The binder covered a largely helical face of its target, a winged helix-turn-helix transcriptional regulator from an unclassified Sphingobacterium. Aliphatic and aromatic side chains lined this surface, with charged residues around them. The binder, a 69-residue minibinder, met it with two helices. All structures and effects described here came from a computational model and remain unverified predictions.

Target sequence: MTKRNTAVEWKVLLIKAIAKQCPKRFGELRREMEDLAQTTLTVQLRELERDGILCRQIYAESPPRVEYKLSELGKTLLPVIERLDEWWASYQSERG

Starting binder sequence: QEYSDEEEARVEEEIEDLADELLAWAEKTFGKVGTGSRGSSSKVFFYRLIKDLPNLLRKKAFKALRKKQ

The predicted pose of the binder on its target:
Amino acid sequence: MTKRNTAVEWKVLLIKAIAKQCPKRFGELRREMEDLAQTTLTVQLRELERDGILCRQIYAESPPRVEYKLSELGKTLLPVIERLDEWWASYQSERG
Amino acid sequence: QEYSDEEEARVEEEIEDLADELLAWAEKTFGKVGTGSRGSSSKVFFYRLIKDLPNLLRKKAFKALRKKQ
């Protein structure tokens, strides 16, 4: 049974995916986010760009190539996300 | 149900401690809330994340706890 992630959960996953391999193409993100509808993916990416977390680059090709990378401000969120992952891992280990 | 409530209370306390840690980090990194002349989007997103942390992690932790039951 597939569970729906919240917008925050999706944003964290997207930031992690782009940090792991930067820059990242829209199609690559879509493949990695199998349970995320394309319209939701677009909304989440647009919000992250609006908030200054991601930089979107469009290359004039046929068809156009769209890439995302973390902004310098976006990179400051990586320690936060790492801390969340550490908390979760510690929680599971202590209750495992 | 009493031991479940105790475990949930401990989880809430741990989450609150984490949220306090992240808030202190944000203030060290970005300055206090409302100090920027421009609304930094990373700053806004970061503080939104801290406000959502209890629900996100609590939801995952309680789900895992209930699966063990």

In the first step, I15M increased predicted affinity. In the binder's first helix, methionine lay against target Trp87, as isoleucine had. Nearby, binder Glu14 gained a hydrogen bond to Trp87, and binder Leu18 traded that ring for target Leu84. The flexible, unbranched side chain may have let its neighbours settle more favorably. This variant became the working design.

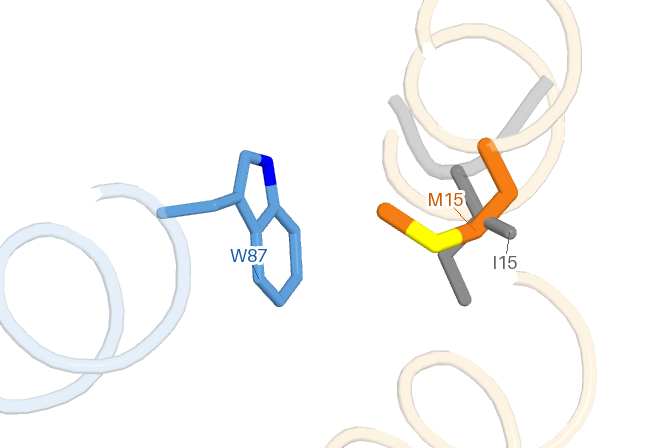
I15M beside target Trp87, with the old side chain in gray, the new one in orange and target residues in blue. Each close-up shows one of several predicted models, with close polar atoms joined by dashes; some don't hold up in repeat predictions, and the text doesn't count them.

With L18I, predicted affinity fell sharply. Binder Leu18 had rested against target Arg83 and Leu84, and the variant could not be placed reliably on the target. The two side chains are isomers, so branching next to the backbone probably suited this helical site poorly. Leucine was retained.

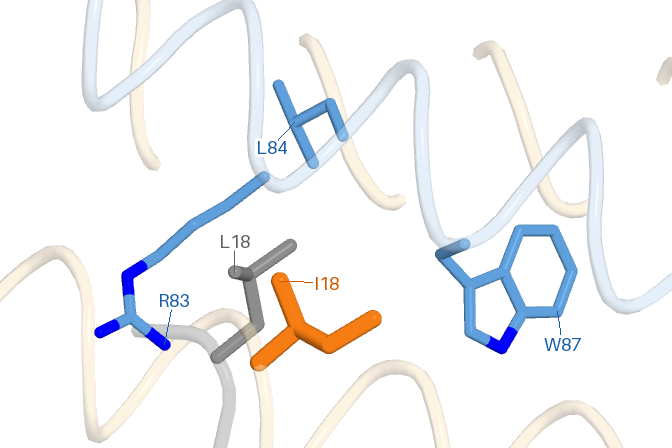
L18I with target Arg83, Leu84 and Trp87.

The combination of W25E, L56A and K60R was expected to reduce affinity greatly. Binder Trp25 had contacted target Val80, while in the second helix Leu56 had met target Val8 and Glu9, and Lys60 target Trp88. No dependable binding arrangement emerged. Loss of nonpolar surface at positions 25 and 56 was a plausible cause, although the effects could not be separated. The variant was discarded.

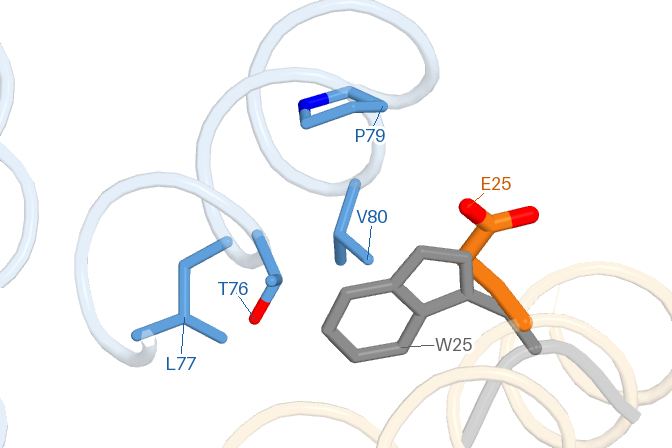
W25E near target Thr76, Leu77, Pro79 and Val80.

L53F was predicted to destabilize the complex and was not kept. Leucine in the binder's second helix had touched target Leu84, and phenylalanine also reached target Val8 and Val12. However, binder Leu49 lost target Leu77, suggesting that the ring gained its contacts at a cost to the surrounding fit.

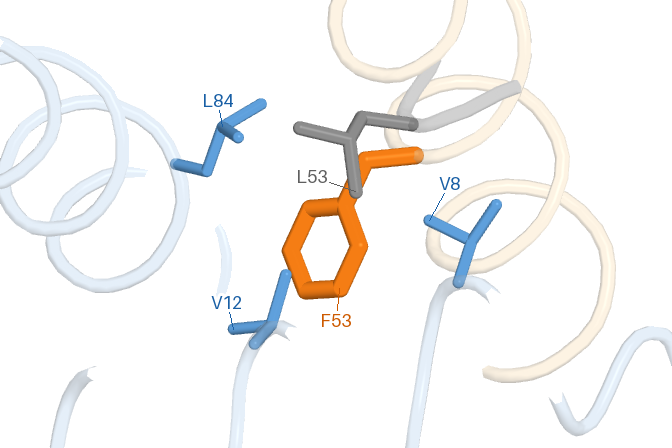
L53F with target Val8, Val12 and Leu84.

A variant carrying L56F and A61I was expected to be a much weaker binder and was dropped. Binder Leu56 had adjoined target Val8 and Glu9. Binder Ala61 had nestled against target Trp87 and Tyr91, with a backbone hydrogen bond to the latter. The variant's position was uncertain, and either larger side chain could have crowded the interface.

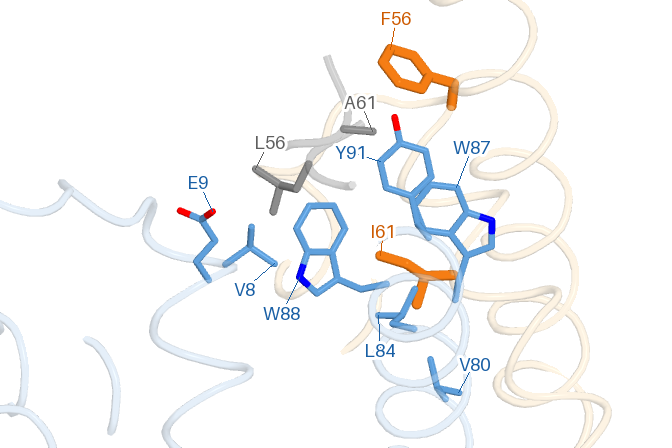
L56F and A61I laid onto the earlier design's pose, near target Val8, Glu9, Trp87 and Tyr91.

Predicted affinity decreased steeply with E7R and V11L, leaving the working design unchanged. In the binder's first helix, Glu7 had formed a salt bridge with target Arg95, and Val11 had leaned on target Tyr91. The model found no convincing placement. Replacing attraction to Arg95 with repulsion may have contributed, but the extra bulk of leucine could not be excluded.

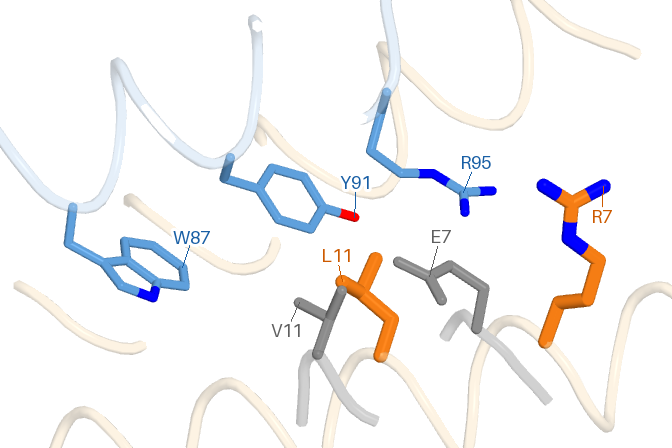
E7R and V11L with target Trp87, Tyr91 and Arg95.

Together, R10E, M15V and L22Y were predicted to destabilize the complex severely and were rejected. Binder Arg10 had sat near the like-charged target Arg95, Met15 against target Trp87, and Leu22 against target Val80. The variant had no reliable binding mode. Any benefit of removing the repulsion was presumably outweighed by shortening residue 15, enlarging residue 22, or both.

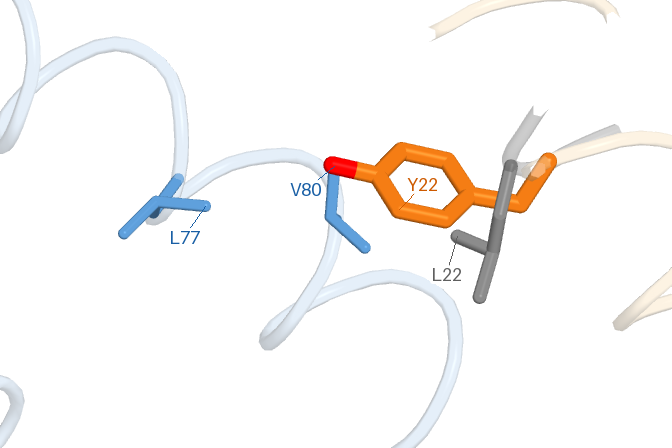
L22Y near target Leu77 and Val80.

Predicted affinity rose when F46Y, P54V and K68L were introduced into the second helix. Binder Tyr46 preserved phenylalanine's contacts with target Leu73 and Leu77 and added a hydrogen bond to target Thr76. Binder Val54 grazed target Leu84, where proline had made no steady contact, and binder Leu68 lay against target Arg95, which lysine had only brushed. The new hydroxyl, the removal of a helical proline and the loss of a positive charge near Arg95 could each have helped. All three were carried forward.

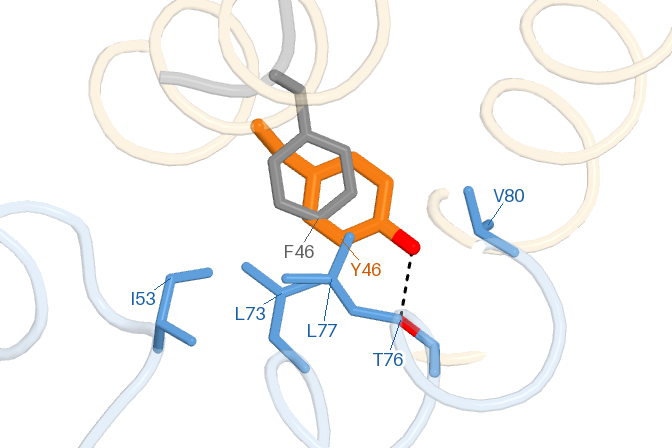
F46Y with target Ile53, Leu73, Thr76, Leu77 and Val80.

The next step combined L22Y, L56M and K60I, and predicted affinity fell greatly. Binder Leu22 had fitted against target Val80, Arg83 and Leu84, Leu56 against target Glu9, and Lys60 against target Trp88. The variant could not be positioned with confidence and was set aside. Both variants containing Tyr22 had fared badly, hinting at limited room, although neither tested it alone.

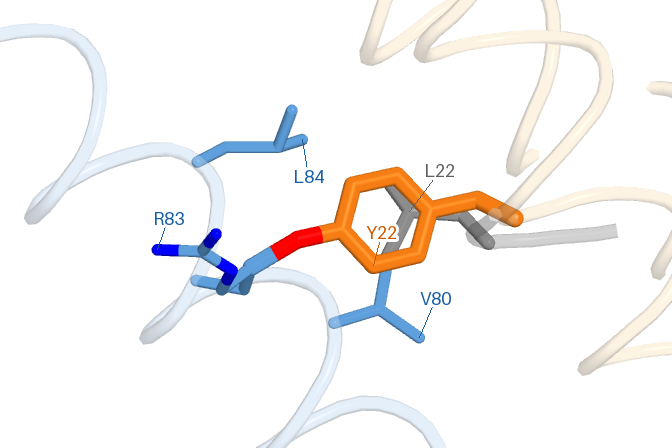
L22Y with target Val80, Arg83 and Leu84.

Y46V with L49E was expected to reduce affinity markedly, and neither was adopted. Binder Val46 kept target Leu73 but lost Leu77 and the hydrogen bond to Thr76. Binder Leu49 had also covered Leu77, whereas glutamate lay near the like-charged target Asp51. The pair thus appeared to uncover a hydrophobic patch while adding repulsion.

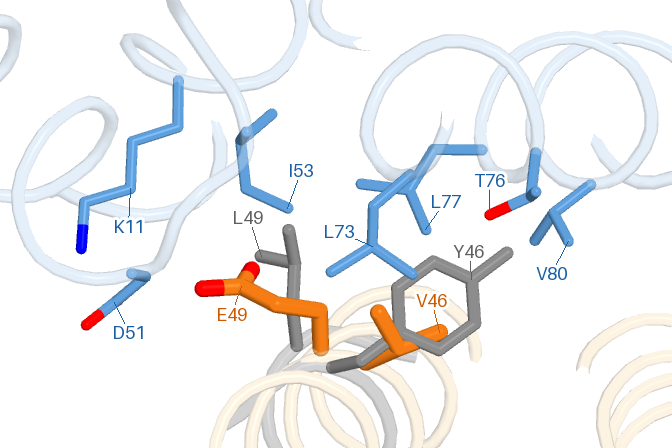
Y46V and L49E near target Asp51, Leu73, Thr76 and Leu77.

L57F left predicted affinity essentially unchanged. Binder Leu57 had touched target Leu84, Trp87 and Trp88, and phenylalanine exchanged Trp87 for target Asp85. The site seemed to tolerate a ring without rewarding it, and the working design kept leucine.

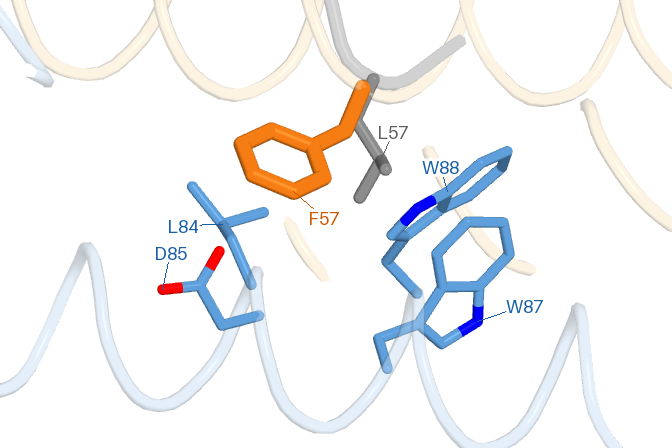
L57F with target Leu84, Asp85, Trp87 and Trp88.

L53I decreased predicted affinity and was not retained. In the working design, binder Leu53 spanned target Val8, Val12 and Leu84. Isoleucine no longer reached Val8, and binder Leu49 again lost target Leu77. Together with L53F, this suggested that the site depended on leucine's shape as well as its hydrophobicity.

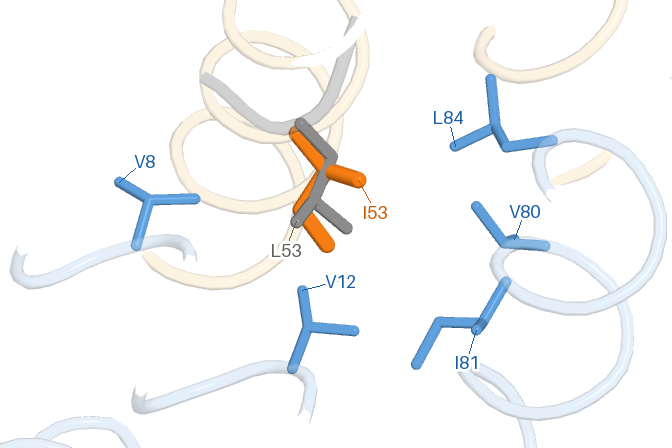
L53I near target Val8, Val12 and Leu84.

The pair W25Y and R38Y was expected to enhance affinity. Binder Trp25 had rested on target Pro79. Tyrosine contacted target Thr76, Pro79 and Val80 and hydrogen-bonded to the Thr76 backbone. Binder Tyr38 only skimmed target Gly52, where arginine had made no lasting contact. Position 25 therefore offered the likelier explanation, though it was not tested separately. Both mutations entered the working design.

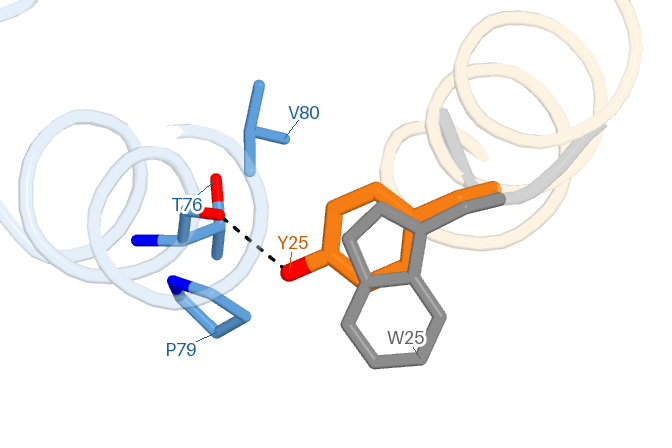
W25Y with target Thr76, Pro79 and Val80.

With A61G and A64L, the design was expected to be a weaker binder. Binder Gly61 lost alanine's contacts with target Trp87 and Tyr91, including the backbone hydrogen bond. Binder Ala64 had lightly touched target Trp88 and Tyr91, whereas leucine met target Glu9. The binder shifted, and its Glu21 and Leu22 lost contact with target Arg83. The variant was not kept.

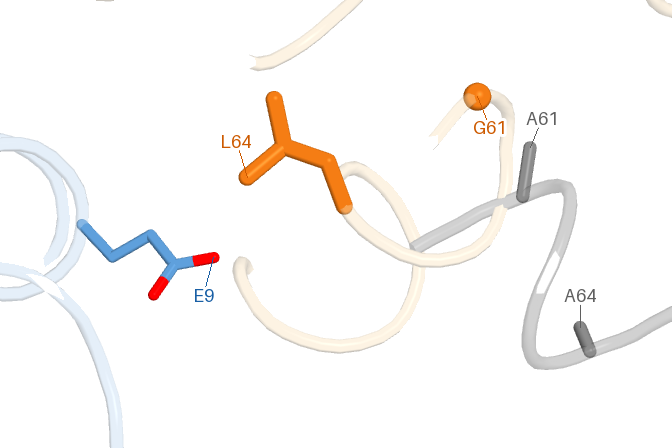
A61G and A64L near target Glu9, with the old binder laid onto the new pose.

Combining E14Q with A61G and A64L also lowered predicted affinity relative to the working design. Binder Gln14 preserved glutamate's contact and hydrogen bond with target Trp87, so that interaction apparently needed no charge. Binder Gly61 again lacked a steady partner, Leu64 met target Glu9, and the binder moved. These mutations were discarded.

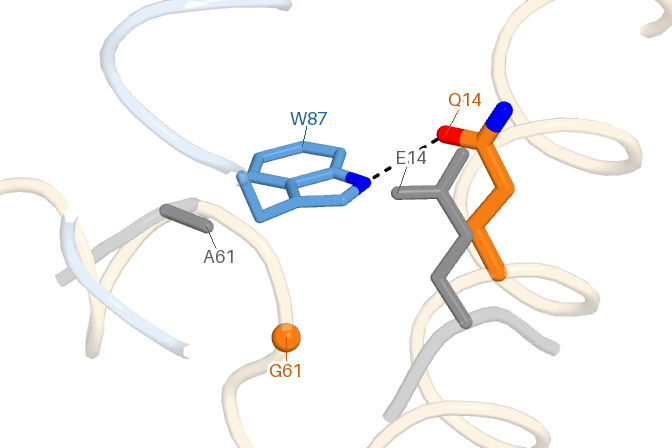
E14Q and A61G with target Trp87, the old binder laid onto the new pose.

A61G alone was predicted to destabilize the complex, so alanine stayed. The contacts with target Trp87 and Tyr91 disappeared and the binder shifted, showing that glycine sufficed for both effects. Alanine's methyl group probably seated the helix against the rings, while glycine may also have loosened the helix itself.

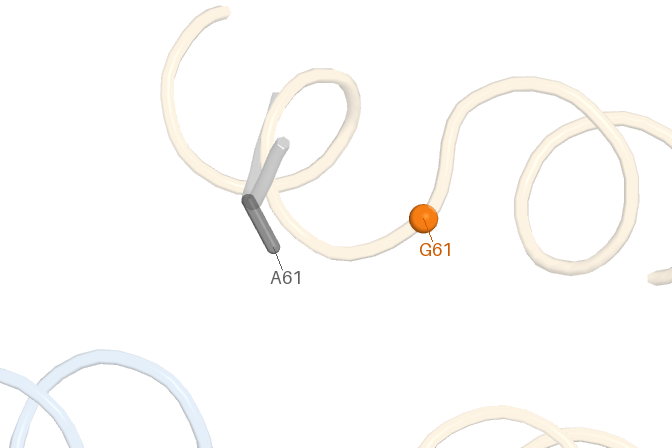
A61G, with the old binder laid onto the new pose.

The best design overall carried I15M, W25Y, R38Y, F46Y, P54V and K68L. It was expected to be a much stronger binder than the starting design, and its interface was modelled with confidence.

Final binder sequence: QEYSDEEEARVEEEMEDLADELLAYAEKTFGKVGTGSYGSSSKVFYYRLIKDLVNLLRKKAFKALRKLQ

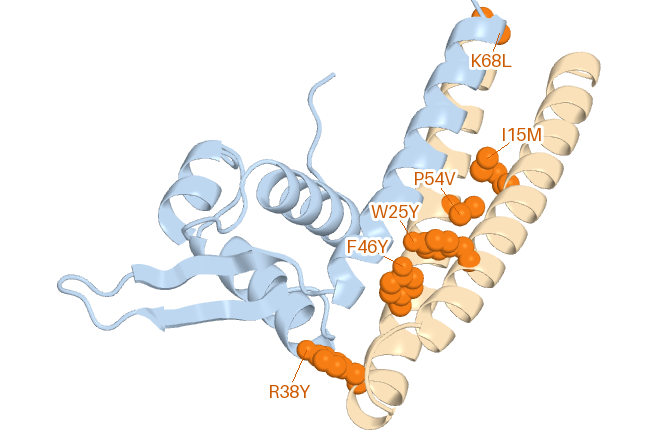
The final complex, with the target in pale blue, the binder in pale orange and side chains that differ from the start as orange spheres.

The predictions favored closely fitted nonpolar side chains at the centre of this interface. These included leucines at binder positions 18, 22, 53 and 57 around target Leu84, and Leu49 over target Leu77. Target Trp87 and Tyr91 were well served by binder Met15 and the small Ala61. At the margins, the preferred design placed Tyr25 and Tyr46 where they could both cover nonpolar surface and hydrogen-bond to target Thr76, and paired binder Glu21 with target Arg83. The predictions argued against isoleucine at binder positions 18 or 53, phenylalanine at 53 and glycine at 61. With less certainty, because the mutations came in groups, they also disfavored tyrosine at 22, bulk at 61, acidic residues at 25 or 49, and added positive charge facing target Arg95.